# Editing a minibinder against a Sporosarcina helix-turn-helix transcriptional regulator

The target is a helix-turn-helix transcriptional regulator from Sporosarcina, or possibly one domain of it.

Target sequence: MISENGVPFYLIQTLHSLRLKYGMNSIDLAERIGVSLTTYEEWEKDSSAISFNHMLKLEEVFQMPSKYIYFGKDITLSNPERTNRK

Starting binder sequence: MKKLLKKEKKKLKKLKKLLKKLAKTFEPLAEIAKLGMKAMNDGDEESYDEYEEIFLMIRARITDIYVEEYYTSYQLQQVRQQIRRARRAQ

Structure prediction before any mutation:
């Protein structure tokens, strides 16, 4: 169980990293979330302004708590060791 | 070598402080998220907008902490590499 007060840095993943991890393309993911492809593609460049509602939808789509998701400008914050192939 | 070991210790201490700061910052994030969910369920758009603004500000602060942790970890890696090189030269 991960601490309720913190998440290890190496477990934080970007939207791009999560999409690749689950083998999804951007079109399918945007559709599942309920946003345009353009909006989703902008989120992969900068996820800092993703609304509270859409954050909850991301939790549903990825089946994970959003505290493991990186919300910010495109910084190489995704794990330097890619734990997911592809 | 003494200088490099002191740098390493300083970076490790900073990472420990960042972890504590992260944990403390998640507490108000969780609290404001509860308020946002209640406002959403009640259809209280004005409160929801206010709580979302606060939520996003705290979430951005958490991101700043992660960015600082990332850079500190990178600097620690560089210091440790220098220590390895200095040990091989002895």
């Amino acid at each position: 169980m991960i601490s309720e007060n913190g998440v290890p840095f190496y477990l934080i993943q970007t939207l791009h990293s999560l999409r690749l991890k689950y083998g999804m393309n951007s079109i399918d993911l945007a559709e599942r979330i309920g946003v345009s492809l353009t909006t989703y593609e902008e989120w992969e460049k900068d996820s800092s302004a993703i609304s509270f509602n859409h954050m909850l939808k991301l939790e549903e789509v990825f089946q994970m708590p959003s505290k493991y998701i990186y919300f910010g400008k495109d910084i190489t914050l995704s794990n330097p060791e890619r734990t997911n192939r592809k | 070598m003494k200088k490099l070991l002191k740098k390493e210790k300083k970076k490790l201490k900073k990472l420990k402080k960042l972890l504590k700061k992260l944990a403390k910052t998640f507490e108000p994030l969780a609290e404001i998220a509860k308020l946002g969910m209640k406002a959403m369920n009640d259809g209280d758009e004005e409160s929801y907008d206010e709580y979302e603004e606060i939520f996003l500000m705290i979430r951005a602060r958490i991101t700043d902490i992660y960015v600082e942790e990332y850079y500190t970890s990178y600097q620690l890696q560089q210091v440790r590499q220098q220590i390895r090189r200095a040990r091989r030269a002895q």

All structures and outcomes here come from comparing computed models of the complex, not from measurement.

## Round 1. F26Y and S73D

Binder F26, in helix 1, rests against target G6 and K67, while S73, in helix 2, makes no lasting contact. Relative to the starting design, F26Y with S73D makes the predicted interaction weaker, and the pair is dropped. Y26 hydrogen-bonds to the backbone of target K67 but leaves G6, and D73 forms a salt bridge with target R85. These polar contacts may not repay the cost of displacing water.

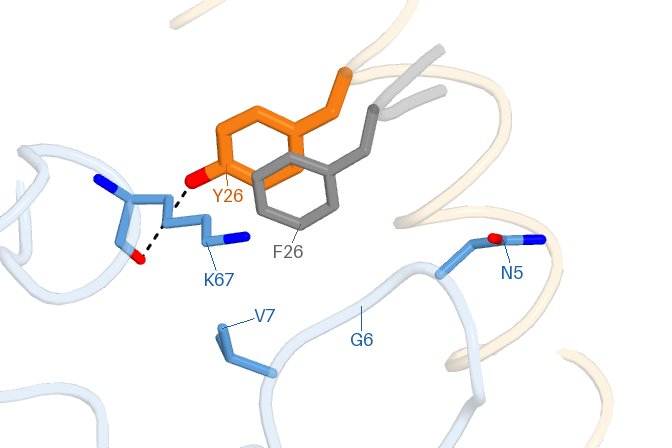
Binder edit F26Y near target N5, G6, V7 and K67, with the old side chain gray, the new one orange and target residues blue. In every panel, a dashed line is a polar contact in that particular model; the text goes by what most predictions agree on, which may be fewer bonds.

## Round 2. L19E and F26Y

Both edits lie in binder helix 1, where L19 has no stable target contact and F26 meets target G6 and K67. Predicted binding goes up, and this becomes the best design so far. E19 stays off the target, Y26 lies along the target's E4–G6 loop, and binder S73 now reaches target F9. Broader coverage of the loop may help, but F26Y also appears in round 1, so it cannot take the credit alone.

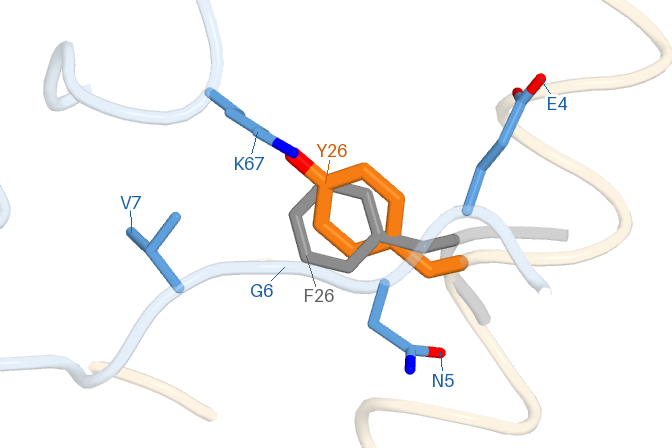
Binder edit F26Y beside target E4, N5, G6, V7 and K67.

## Round 3. E27D and L56I

Binder E27 in helix 1 only grazes target E4, and L56 in helix 2 only grazes target I50. For E27D with L56I, modelled binding is lower, so neither is kept. D27 loses its contact, I56 brushes target S48, A49 and I50, and binder M40 comes away from target F52 and L56. That loss of hydrophobic contact could account for the decline.

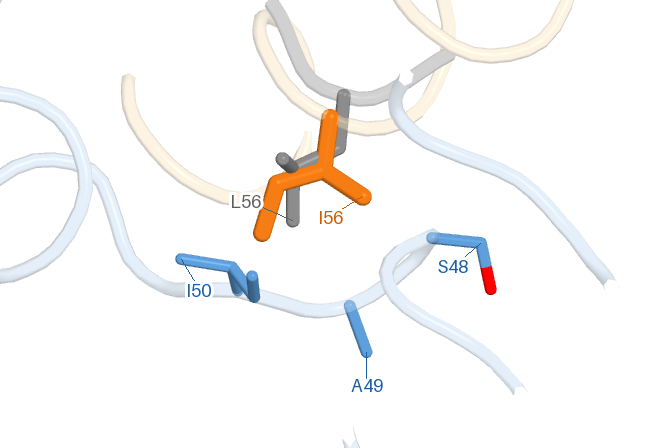
Binder edit L56I beside target S48, A49 and I50.

## Round 4. K34I and R59H

Binder K34 in helix 1 skims target E4. R59 in helix 2 hydrogen-bonds to the backbone of target S48 and I50 and lies against target F71. Relative to the best design so far, the edits make the predicted interaction far weaker and are discarded. No reliable complex emerges. Histidine probably lacks the reach to replace arginine along this loop, although K34I may contribute.

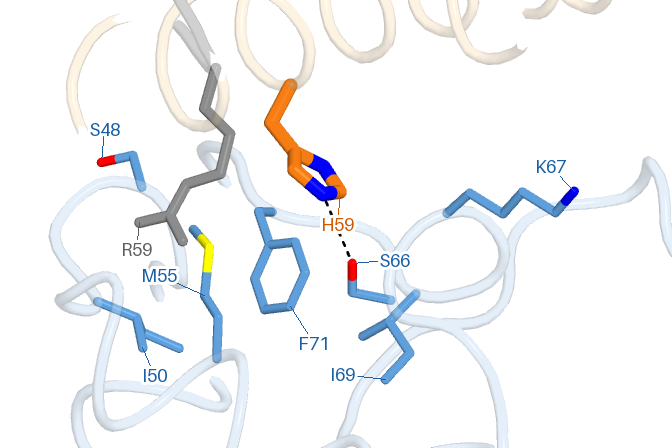
Binder edit R59H among target residues including S48, I50 and F71.

## Round 5. Y26S and Y66F

Binder Y26 covers target E4–G6. Y66, in helix 2, sits against target F9 and I12 and hydrogen-bonds to the backbone of target V7. Predicted binding falls sharply, and the edits are dropped. The binder's placement becomes uncertain. Removing a ring at 26 and a hydroxyl at 66 may loosen its hold on the target's N-terminal segment.

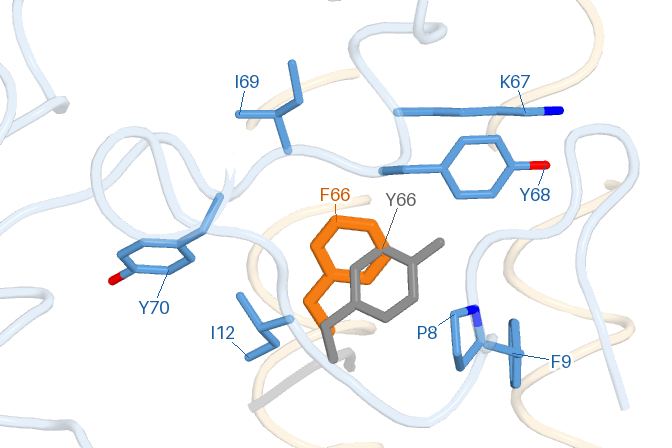
Binder edit Y66F with target residues including P8, F9, I12 and Y70.

## Round 6. F55M and R59Q

Binder F55 nestles against target F52 and M55, one helical turn from R59 and its bonds to the target's S48–I50 backbone. For F55M with R59Q, computed binding is far lower, and the pair is set aside. The model finds no dependable arrangement. Methionine lacks the flat aromatic face and glutamine is shorter and uncharged, so either could undermine this patch.

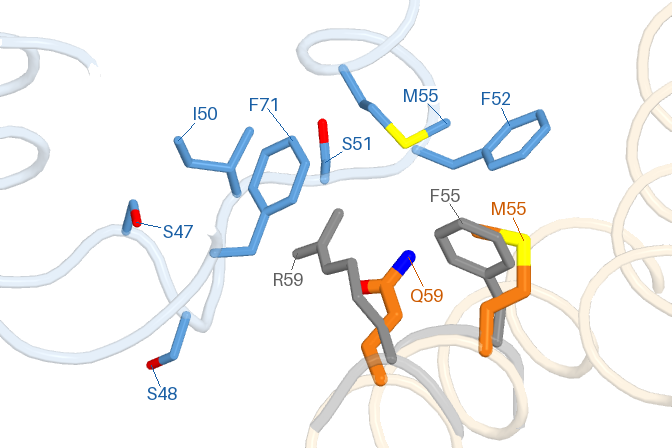
Binder edits R59Q and F55M, overlaid on the earlier design's pose, near target S48, I50, F52, M55 and F71.

## Round 7. F55M and Y66F

These edits alter binder F55, which contacts target F52 and M55, and Y66, which contacts target V7, F9 and I12. Together they make the predicted interaction far weaker than in the best design so far, and are not retained. The complex is again poorly defined, even with binder R59 intact. Disturbing separate patches at once may leave too little to orient the helix.

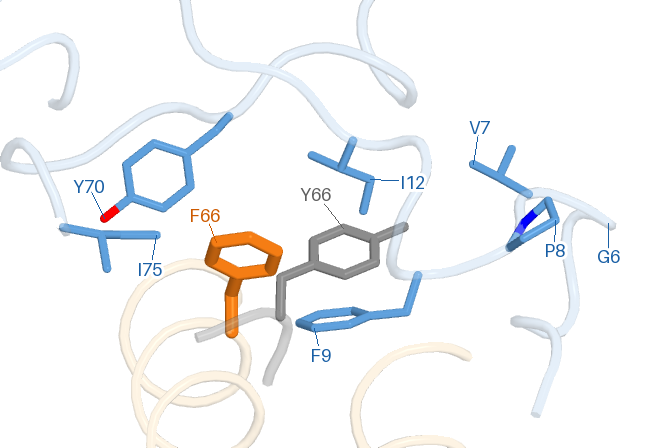
Binder edit Y66F near target residues including V7, F9 and I12.

## Round 8. F55M and E69V

Binder F55 adjoins target F52 and M55, and E69, further along helix 2, leans on target F9. Predicted binding drops steeply, and the best design so far stands. No trustworthy placement is found. Three different pairings with F55M now behave alike, suggesting that the ring matters, although the edit is never tested alone.

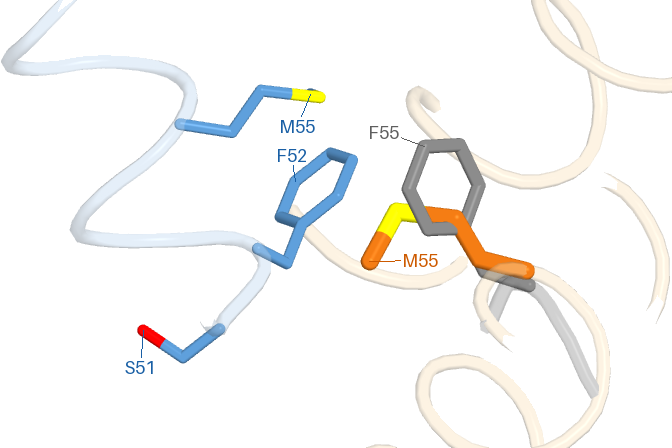
Binder edit F55M, overlaid on the earlier design's pose, beside target S51, F52 and M55.

## Round 9. M37K and Y66L

Binder M37 in helix 1 contacts target F52 and L56, while Y66 meets target F9, I12 and the V7 backbone. For M37K with Y66L, expected binding is about steady, and the edits are not adopted. K37 keeps the same partners, plausibly through its aliphatic stem. L66 retains F9 and I12 without the hydrogen bond, while binder Y26 gains target K67 and binder Y70 gains target I75. The hydroxyl at 66 therefore seems dispensable in this combination.

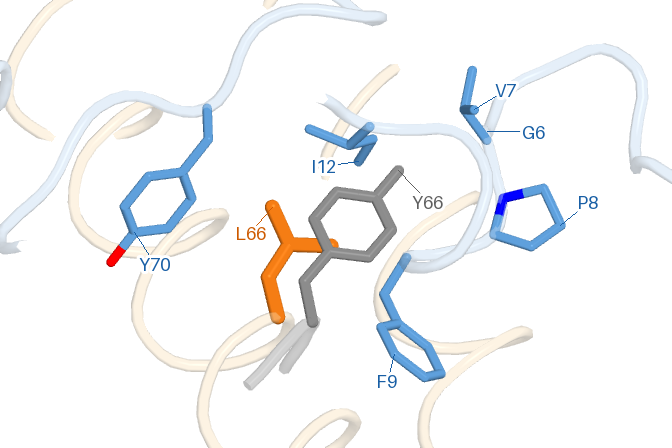
Binder edit Y66L near target residues including V7, F9 and I12.

## Round 10. E69Q and S73D

Binder E69 and S73, a turn apart in helix 2, both touch target F9. Relative to the best design so far, the edits make the predicted interaction stronger, and both are carried forward. Q69 and D73 still meet F9, so the contacts do not explain the gain. A neutral amide may suit the ring better than a carboxylate at 69. S73D also appears in round 1, so its value may depend on context.

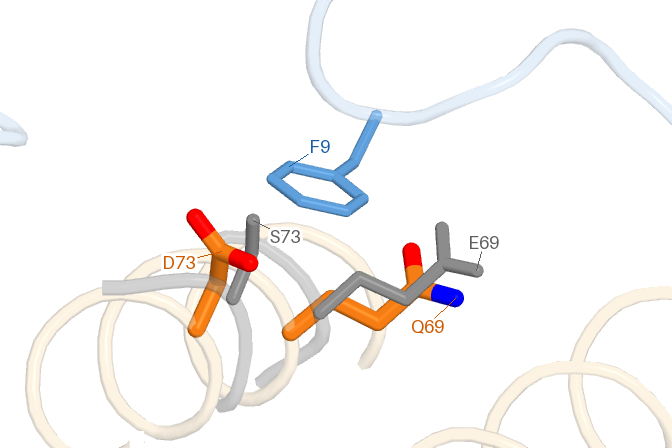
Binder edits E69Q and S73D beside target F9.

## Round 11. Y26M and D64N

Binder Y26 now rests on target N5 and G6, and D64 in helix 2 has no persistent contact. Modelled binding goes down, and both edits are dropped. M26 keeps the same neighbours and N64 stays off the target, but binder M37 and M40 lose target L56. A ring at 26 may help seat helix 1, though D64N could also play a part.

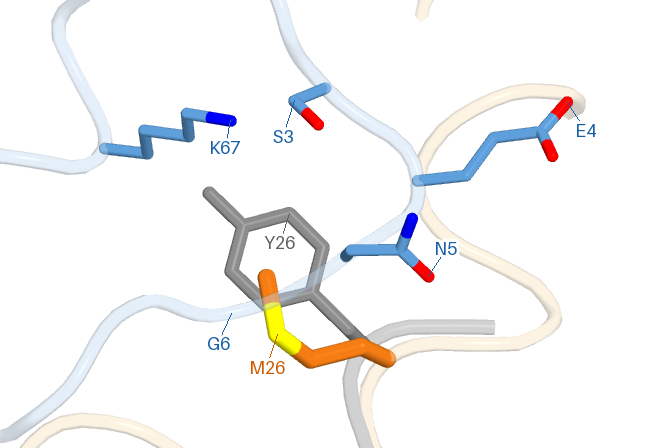
Binder edit Y26M near target S3, E4, N5, G6 and K67.

## Round 12. Y48Q and Q69Y

Binder Y48 in helix 2 lies against target F52 and hydrogen-bonds to target N53, including its backbone. Q69 touches target F9. For Y48Q with Q69Y, predicted binding is far lower, and neither is kept. Q48 retains F52 but loses N53, Y69 still meets F9, and the binder shifts. Binder Y26 gains target K67 and binder L56 gains target A49, but binder M40, T63 and Y66 lose their links to target L56, F71 and V7, respectively. Lost anchoring at 48 or added bulk at 69 could be responsible.

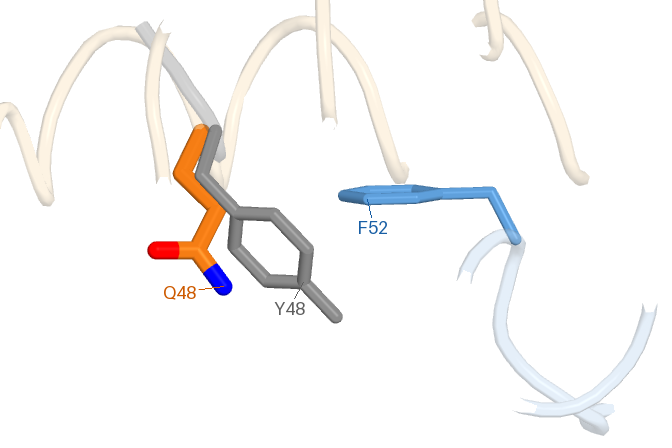
Binder edit Y48Q beside target F52, with the old binder overlaid on the new pose.

## Round 13. M40I and Y71H

Binder M40 in helix 1 contacts target L56, and Y71 in helix 2 just brushes target P80. The edits make the predicted interaction neither clearly stronger nor weaker, and the best design so far stays. I40 meets target F52 instead, and H71 skims target S78. Binder Y48 settles against target N53 and binder Y70 against target I75. Trading one hydrophobic contact for another may be roughly neutral.

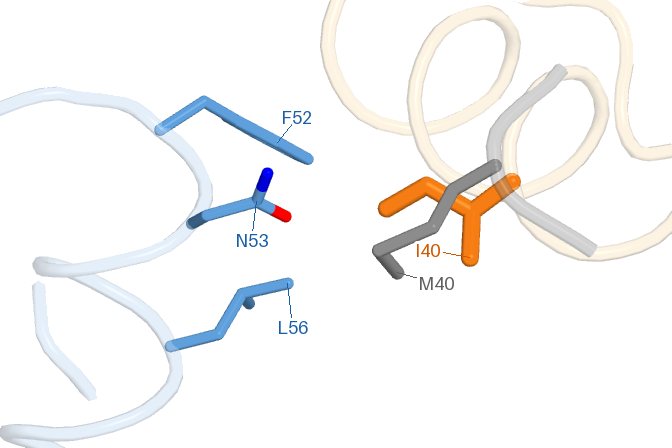
Binder edit M40I near target F52, N53 and L56.

## Round 14. Y66K and Y74Q

Binder Y66 engages target V7, F9 and I12, and Y74 in helix 2 rests on target P80. Computed binding falls steeply, and the pair is discarded. The model cannot place the binder with confidence. Since leucine is tolerated at 66 in round 9, a charge beside F9 and I12 is a plausible cause, as is losing the ring at 74.

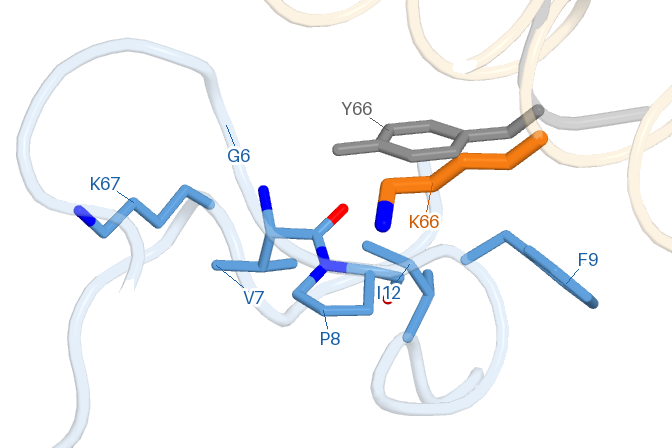
Binder edit Y66K, overlaid on the earlier design's pose, near target residues including V7, F9 and I12.

## Round 15. T63R and Y66F

Binder T63 in helix 2 touches target Y70 and F71 and hydrogen-bonds to the F71 backbone. Y66 contacts target V7, F9 and I12. For T63R with Y66F, predicted binding is lower, so the edits are dropped. The binder shifts, R63 extends to target G72, and F66 adds target Y70 and L77, but neither keeps its backbone hydrogen bond. Binder Y26 gains target K67 while Y74 leaves target P80. The wider contact apparently fails to offset the lost bonds and altered seating.

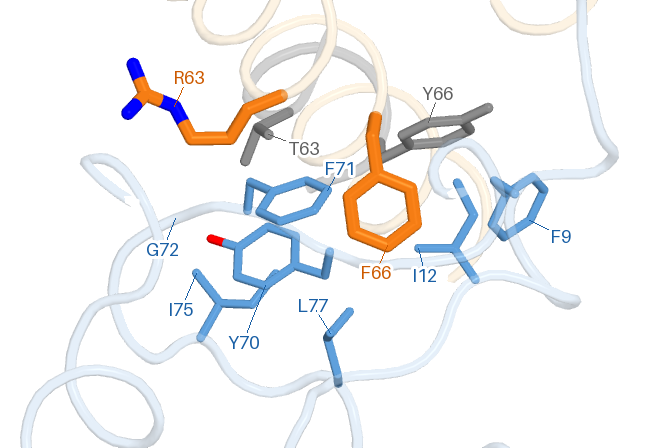
Binder edits Y66F and T63R among target residues including F9, I12, Y70, F71, G72 and L77.

## Round 16. G36T and E52N

Binder G36 in helix 1 hardly reaches target F52. E52 in helix 2 touches target S51 and F52 and hydrogen-bonds to the F52 backbone. Relative to the best design so far, the edits make the predicted interaction stronger, and both are kept. T36 now rests against F52, and N52 preserves the backbone bond. Binder M40 gains target N53 and binder L56 gains target A49, while Y74 loses target P80. Threonine probably fills space beside the ring, though the edits' effects cannot be separated.

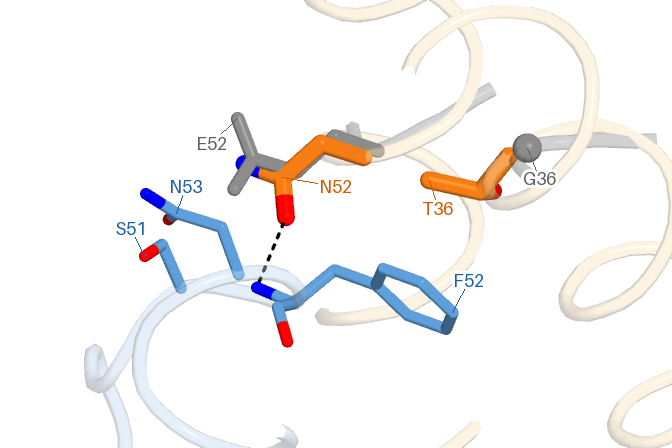
Binder edits E52N and G36T beside target S51, F52 and N53.

## The final design and what the target favors

The best design overall carries L19E, F26Y, G36T, E52N, E69Q and S73D. It is predicted to bind far better than the start, with a confidently modelled interface.

Final binder sequence: MKKLLKKEKKKLKKLKKLEKKLAKTYEPLAEIAKLTMKAMNDGDEESYDEYNEIFLMIRARITDIYVEQYYTDYQLQQVRQQIRRARRAQ

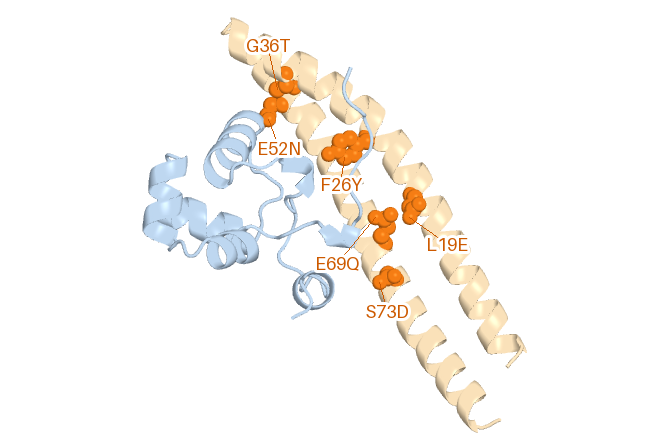
The whole final complex, with the target pale blue, the binder pale orange and side chains that differ from the start as orange spheres.

The predictions favor enclosing target F52 with a binder aromatic at 55, threonine at 36 and side chains with nonpolar surface at 37 and 40. They also favor hydrogen bonds to the target backbone: binder Y48 to N53, N52 to F52, the long R59 to S48 and I50, and the compact T63 to F71.

Around target F9, the preferred binder residues are tyrosine at 66, or possibly leucine, with Q69, Y70 and D73 alongside. Binder V67 supplies a hydrophobic contact with target I75, and a tyrosine at 26 covers target E4–G6.

Because every edit is tested in a pair, these preferences remain inferences. The predictions argue against shortening binder R59, removing the rings at 26, 48 or 55, enlarging 63, or placing lysine or phenylalanine at 66. An added salt bridge or wider contact does not by itself ensure better predicted binding.